# Fitting a nanobody to a coilin N-terminal domain

How can a binder grip a surface where tiny hydrophobic side chains lie among charged ones? Alanines offer little area to bury, while charged groups give up their water only at a cost. This is the problem posed by a largely helical site on the target, a coilin N-terminal domain-containing protein from commelinids.

Target sequence: MAAPMRVRVEFEDHRGLLTKSQRKDGLRRCWILLGPHLATIADLAAHLARSFALHRSCPRGIRLYMDEFVLPPFESTSIFRDKDIIRYTLF

Starting nanobody: QVQLVESGGGLVQPGGSLRLSCAASRSLSDFTIMGWYRQAPGKERESVASHYRRGGSYYADSVKGRFTISRDNAKNTVYLQMNSLKPEDTAVYYCTTFDMFTLGFSWGQGTQVTVSS

Backbone model:
Amino acid sequence: MAAPMRVRVEFEDHRGLLTKSQRKDGLRRCWILLGPHLATIADLAAHLARSFALHRSCPRGIRLYMDEFVLPPFESTSIFRDKDIIRYTLF
Amino acid sequence: QVQLVESGGGLVQPGGSLRLSCAASRSLSDFTIMGWYRQAPGKERESVASHYRRGGSYYADSVKGRFTISRDNAKNTVYLQMNSLKPEDTAVYYCTTFDMFTLGFSWGQGTQVTVSS
């Protein structure tokens, strides 16, 4: 059985979609515990959207990356290793 | 692409009830989040109710116990049952979804709810 995995998420706000208060709350970089309910990239994306109220700014969507590579929605979060850095952006 | 069409808004007296509907052009199983937001004049858009595919339903404190989100998968429709309506519930109500395949957000055009004597 694998230990609970922690990942670091970094928001790249290229379009300036975060509000001023969201930026002050440190939402640009944070730790996320990958619990069993976060089985796919789509689940992780939904968690980020809820946790940070990302839809409040009416974005078209969210895209997740590890390094320079897109994380497709159907992919399993078991692809991650502990402390991996996941970048995301709103478009 | 998904098209979301809200209906069921209208004028109602305080204490009354309305049921909002949001018909989606695709299967509801495609969405990780289905929800309702509202915006009153001069106010920020606020979450009212959300249903998560791998979680429960969540409600704003101001509507807990009065509003219930539900769905009918056969009709690709999400509902918001609004009971014990108050004047402060007056707003345009928007249906929203989050697509599990594209990670895209979609919004309806909104339906007006007015609670007034």

All structures and outcomes here are computed, and none comes from a binding measurement. Residues are numbered sequentially along each chain, not by an antibody scheme. Every substitution is in the nanobody, and each step is compared with the best design so far.

## 1. F98Y and F105H

In CDR3, Phe98 rests on target Ala45 and Ala46, and Phe105 on target Ala49 and His55. With both replaced, predicted binding is greatly reduced, and no reliable complex emerges. More polar rings may suit the alanines poorly, but neither substitution can be blamed individually.

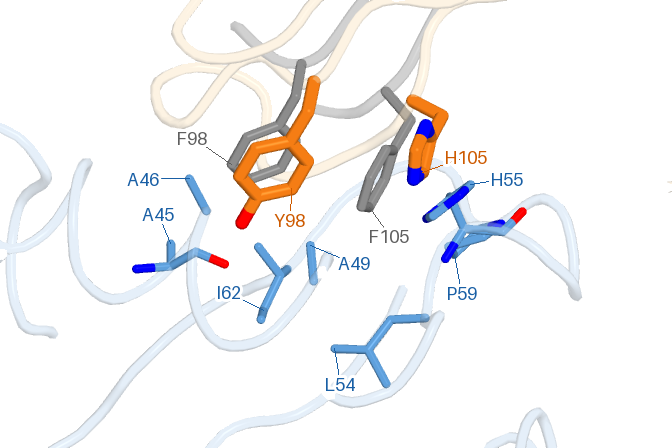
F98Y and F105H overlaid on the earlier pose, with old side chains gray, new ones orange, and target residues, including Ala45, Ala46, Ala49 and His55, blue. Only one of the repeated predictions is pictured each time, with dashes for its possible hydrogen bonds; the text follows the consensus of the predictions, so the two can differ.

## 2. F101E

Phe101 of CDR3 only grazes target Pro73. The glutamate variant is a poorer predicted binder. Its placement is uncertain, and so faint an original contact does not explain the loss.

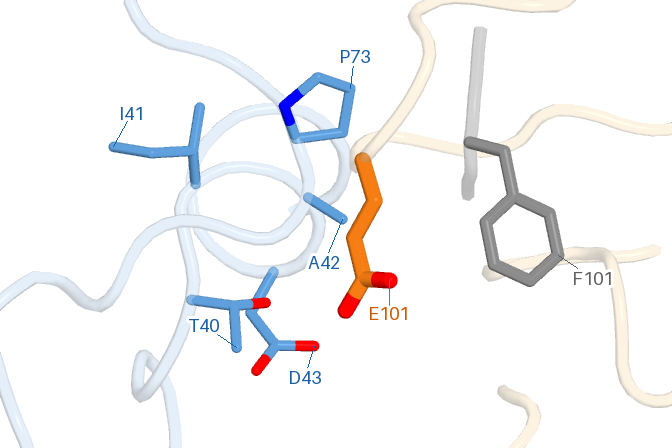
F101E overlaid on the earlier pose, near target Asp43 and Pro73.

## 3. Y58E

Tyr58 in CDR2 lies just within reach of target Arg50. Glutamate leaves predicted binding essentially unchanged and is not kept. It does form a salt bridge with that arginine, but in this setting the attraction may only repay the cost of shedding water.

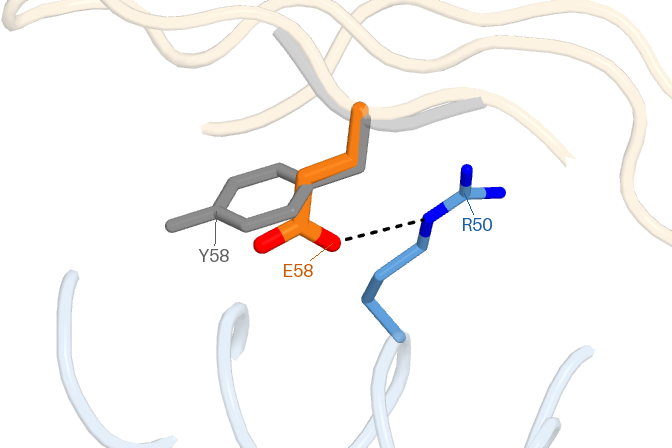
Y58E beside target Arg50, with the old binder overlaid on the new pose.

## 4. R54Y

Arg54 of CDR2 lies against target Asp43 and forms a salt bridge with it. The tyrosine variant underperforms in silico, without a dependable binding mode. The cause could be the lost charge pair, the awkward bulk of the ring, or both.

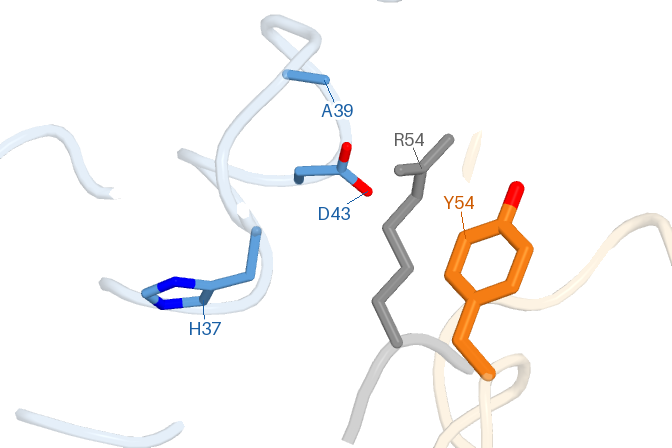
R54Y overlaid on the earlier pose, near target His37 and Asp43.

## 5. Y52L

Tyr52, also in CDR2, leans on target Arg50. With leucine, predicted binding is improved, making this the best design so far. Leu52 keeps the contact, and the binder's Tyr58 now settles against the same arginine. A smaller side chain plausibly lets the loop fit more closely.

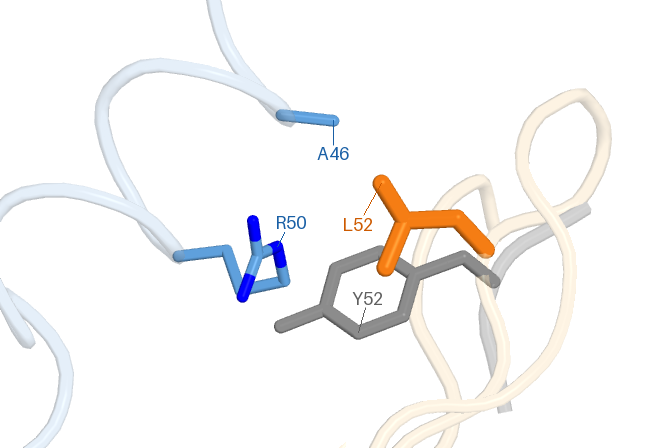
Y52L with target Ala46 and Arg50.

## 6. L103M

Leu103 of CDR3 nestles among target Ala42, Ala45, Ile62 and Pro73, with a backbone-to-backbone hydrogen bond to Ile62. Predicted binding is about the same with methionine, so leucine stays. Met103 retains all of these contacts except Ala42, suggesting that another flexible hydrophobic group of similar size can serve.

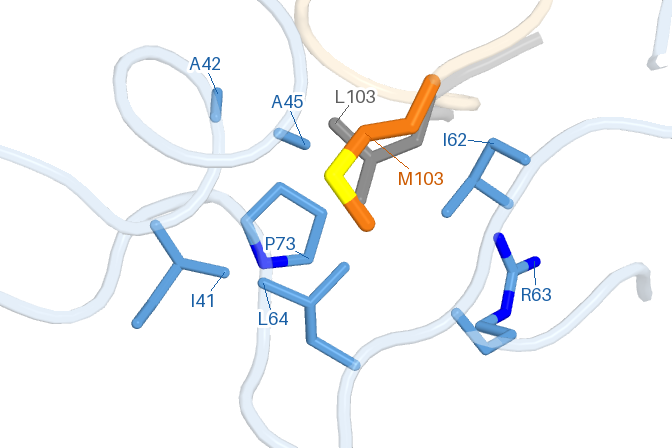
L103M among target Ala42, Ala45, Ile62 and Pro73.

## 7. F105Q

The binder's Phe105 now touches target Ala49, His55, Pro59 and Gly61, and its backbone hydrogen-bonds to that of target Arg60. Glutamine makes a far poorer predicted binder, which cannot be placed with confidence. A polar amide probably cannot replace the ring's broad, nonpolar face.

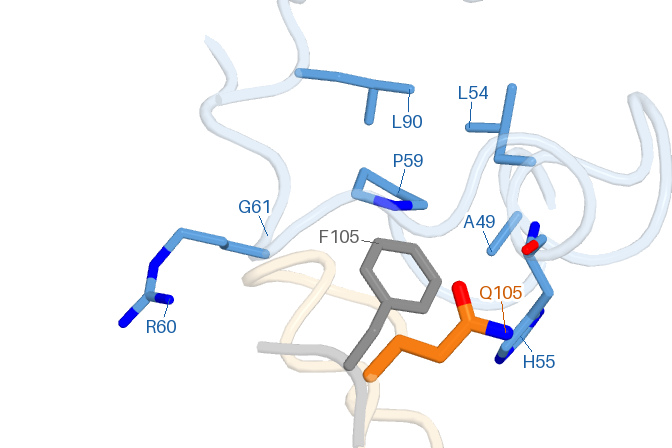
F105Q overlaid on the earlier pose, near target Ala49, His55 and Pro59.

## 8. I33L and F105L

Ile33 in CDR1 contacts target Ala46, while Phe105 of CDR3 sits by target Ala49, His55 and the following loop. Changing both to leucine sharply reduces predicted binding and leaves no trustworthy pose. Both positions remain hydrophobic, so shape seems to matter, although this step cannot say at which one.

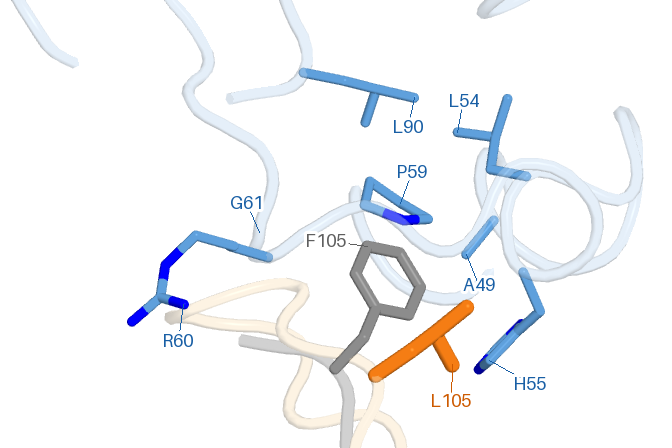
F105L overlaid on the earlier pose, near target Ala49, His55 and Gly61.

## 9. Y58K and F105Y

The binder's Tyr58 rests on target Arg50, and its Phe105 on the patch around target His55. The double variant underperforms badly in silico, with its position unresolved. Lysine may repel the arginine, and the added hydroxyl may be hard to bury, but these effects cannot be separated.

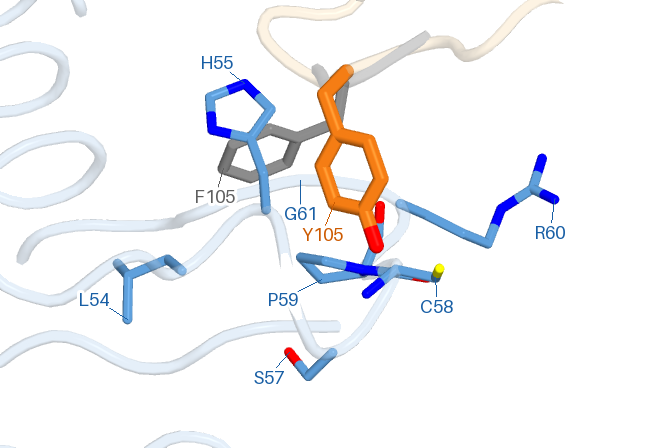
F105Y overlaid on the earlier pose, near target His55, Cys58 and Pro59.

## 10. L103R

The binder's Leu103 occupies the hydrophobic patch of target Ala42, Ala45, Ile62 and Pro73. With arginine, predicted binding is greatly reduced, and no convincing complex is found. Since methionine is tolerated, the likely problem is a long, charged side chain in nonpolar surroundings.

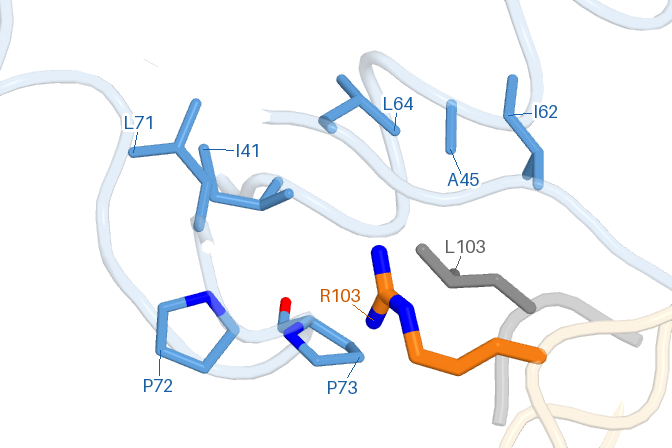
L103R overlaid on the earlier pose, near target Ala45, Ile62 and Pro73.

## 11. Y58E

This substitution returns with Leu52 in the binder and Tyr58 lying against target Arg50. The result is a better predicted binder and is carried forward. Glu58 both presses against the arginine and forms a salt bridge with it, while Leu52 gains target Ala46 and His47. The binder's Arg54 loses its packing against target Asp43 but keeps the salt bridge.

Only Y52L distinguishes this variant from that of step 3, so leucine may give the charge pair a better geometry. A neutral substitution can be worth retesting once a neighbor changes.

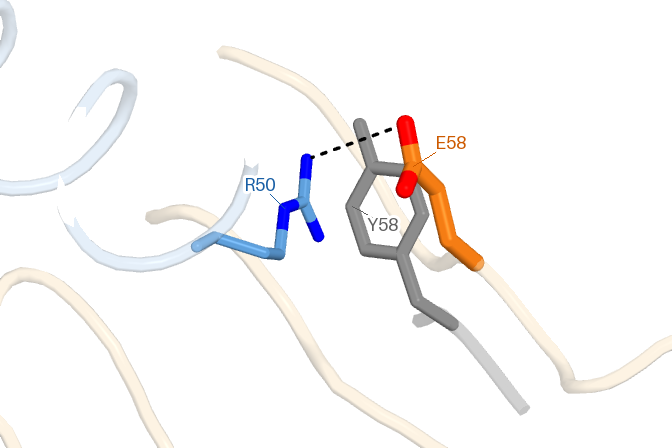
Y58E with target Arg50.

## 12. R54I

The binder's Arg54 pairs with the charge of target Asp43. Isoleucine reduces predicted binding. It contacts target His37 instead, and the binder's Leu52 loses target Ala46. As with tyrosine, a bulky uncharged group may disturb the loop's fit, so the missing salt bridge need not be the whole explanation.

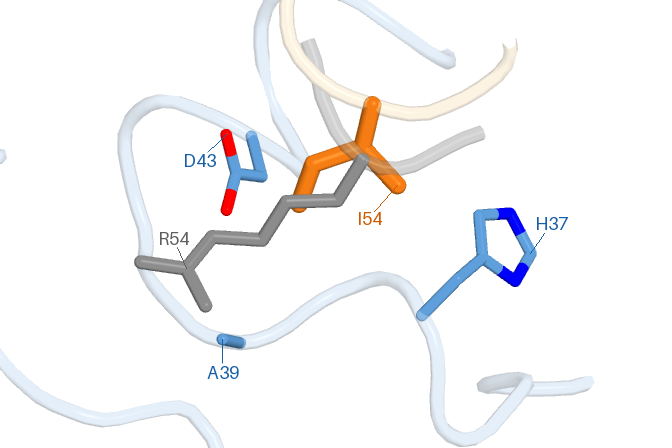
R54I with target His37, Ala39 and Asp43.

## 13. F105L

In the best design so far, Phe105 meets target Ala49, His55 and Cys58. Leucine alone yields a much poorer predicted binder with no well-defined pose. This substitution could thus account for step 8, and the position appears to need the size and flatness of a phenyl ring as well as its hydrophobicity.

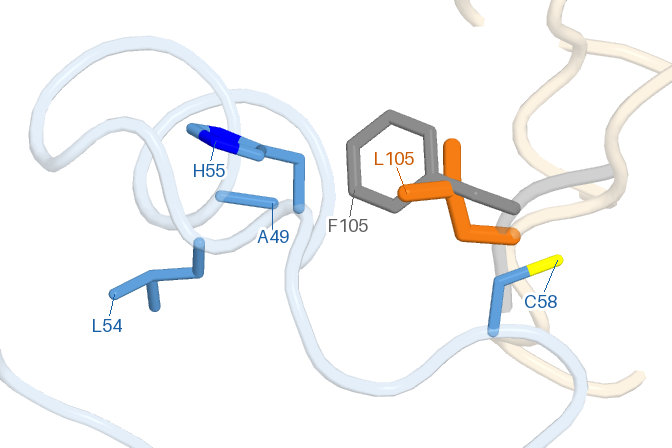
F105L with target Ala49, Leu54, His55 and Cys58.

## 14. T32A

Thr32 of CDR1 sits against target Ala42. Alanine leaves predicted binding effectively unchanged and is not adopted. It only brushes target Ala42 and Ala46, while the binder's Arg54 regains packing against target Asp43. The threonine's contribution seems small or easily offset.

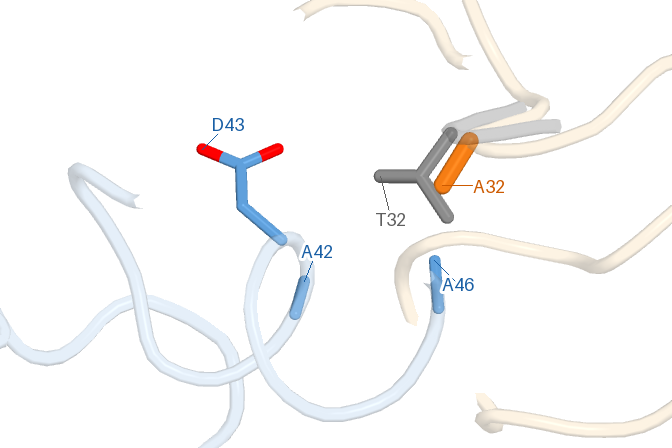
T32A with target Ala42, Asp43 and Ala46.

## 15. I33L and F101E

The binder's Ile33 touches target Ala46, and its Phe101 skims target Pro73. The pair makes no clear difference in silico, and neither is kept. Leu33 contacts target Arg50, Glu101 still skims the proline, and the binder's Thr32 trades target Ala42 for Ala46 and a hydrogen bond to Asp43. These new contacts may offset the penalty F101E shows in step 2, or the intervening CDR2 changes may soften it.

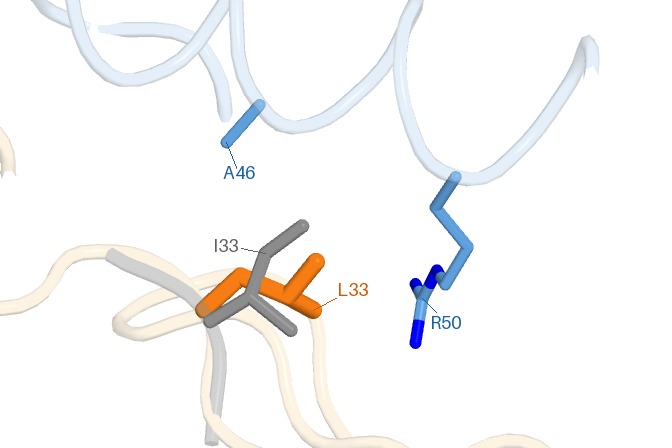
I33L with target Ala46 and Arg50.

## 16. S50F

Ser50 of CDR2 makes hydrogen bonds to target Arg50, including through backbone. The phenylalanine variant underperforms by a wide margin in silico. The ring lies on the arginine without those bonds, and the binder's Leu52 loses target Ala46, His47 and Arg50. Gains elsewhere, including Phe105 contacts with target Leu54 and Pro59, do not compensate. The large ring probably crowds out a well-fitted arrangement.

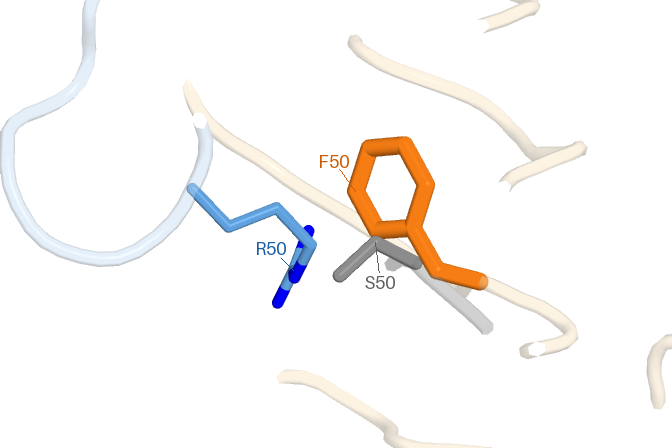
S50F with target Arg50.

## 17. R54G and G104A

Arg54 in CDR2 holds its salt bridge to target Asp43, while Gly104 in CDR3 lightly contacts target Cys58 and Gly61. Together the substitutions improve predicted binding, and both are kept. Gly54 just reaches target His37, and Ala104 grazes target Pro59, Arg60 and Gly61.

These faint contacts do not explain the gain. Glycine might relax CDR2, or alanine might stiffen CDR3, but neither is tested alone. The salt bridge from position 54 is evidently dispensable in this model.

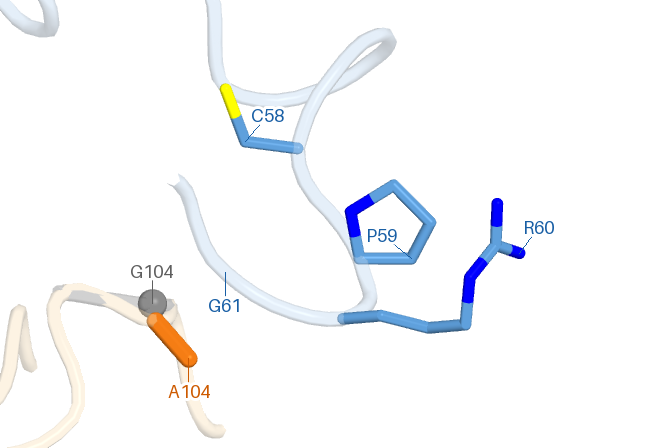
G104A with target Cys58, Pro59, Arg60 and Gly61.

## What the target asks of a binder

The best design overall carries Y52L, R54G, Y58E and G104A. It is a far better predicted binder than the start, and its interface is modelled with confidence.

Final nanobody: QVQLVESGGGLVQPGGSLRLSCAASRSLSDFTIMGWYRQAPGKERESVASHLRGGGSEYADSVKGRFTISRDNAKNTVYLQMNSLKPEDTAVYYCTTFDMFTLAFSWGQGTQVTVSS

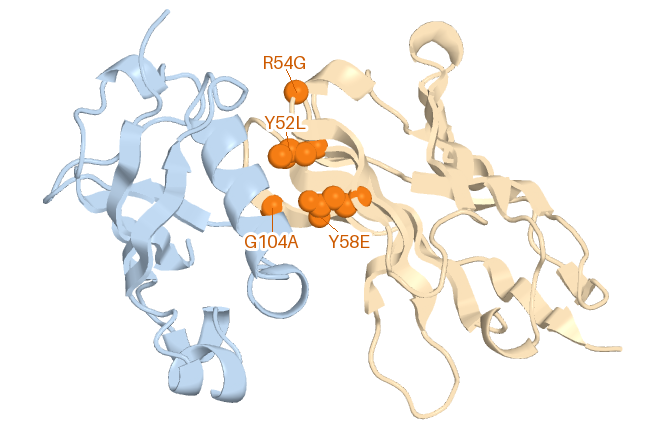
The final complex, with the target pale blue, the binder pale orange and the side chains that differ from the start as orange spheres.

The predictions favor hydrophobic cover from CDR3. Phe98 lies over target Ala45, Ala46 and Ala49. Position 103 takes leucine or methionine beside target Ile62 and Pro73, with a backbone hydrogen bond to Ile62. Position 105 favors phenylalanine against target Ala49 and His55, as every variant replacing it fares far worse. Framework Tyr37 and Trp107 also meet that histidine, and framework Glu44 pairs with target Arg56.

Around target Arg50, the predictions favor a combination in CDR2: a small hydrogen-bonding serine at 50, leucine at 52 and, alongside that leucine, glutamate at 58. The binder's Arg53 supplies a salt bridge to target Asp43 in the final model, and glycine at 54 is favored together with alanine at 104.

The computed results argue against a positive charge at binder position 103, a large ring at 50, bulky uncharged side chains at 54 and giving up the phenyl ring at 105.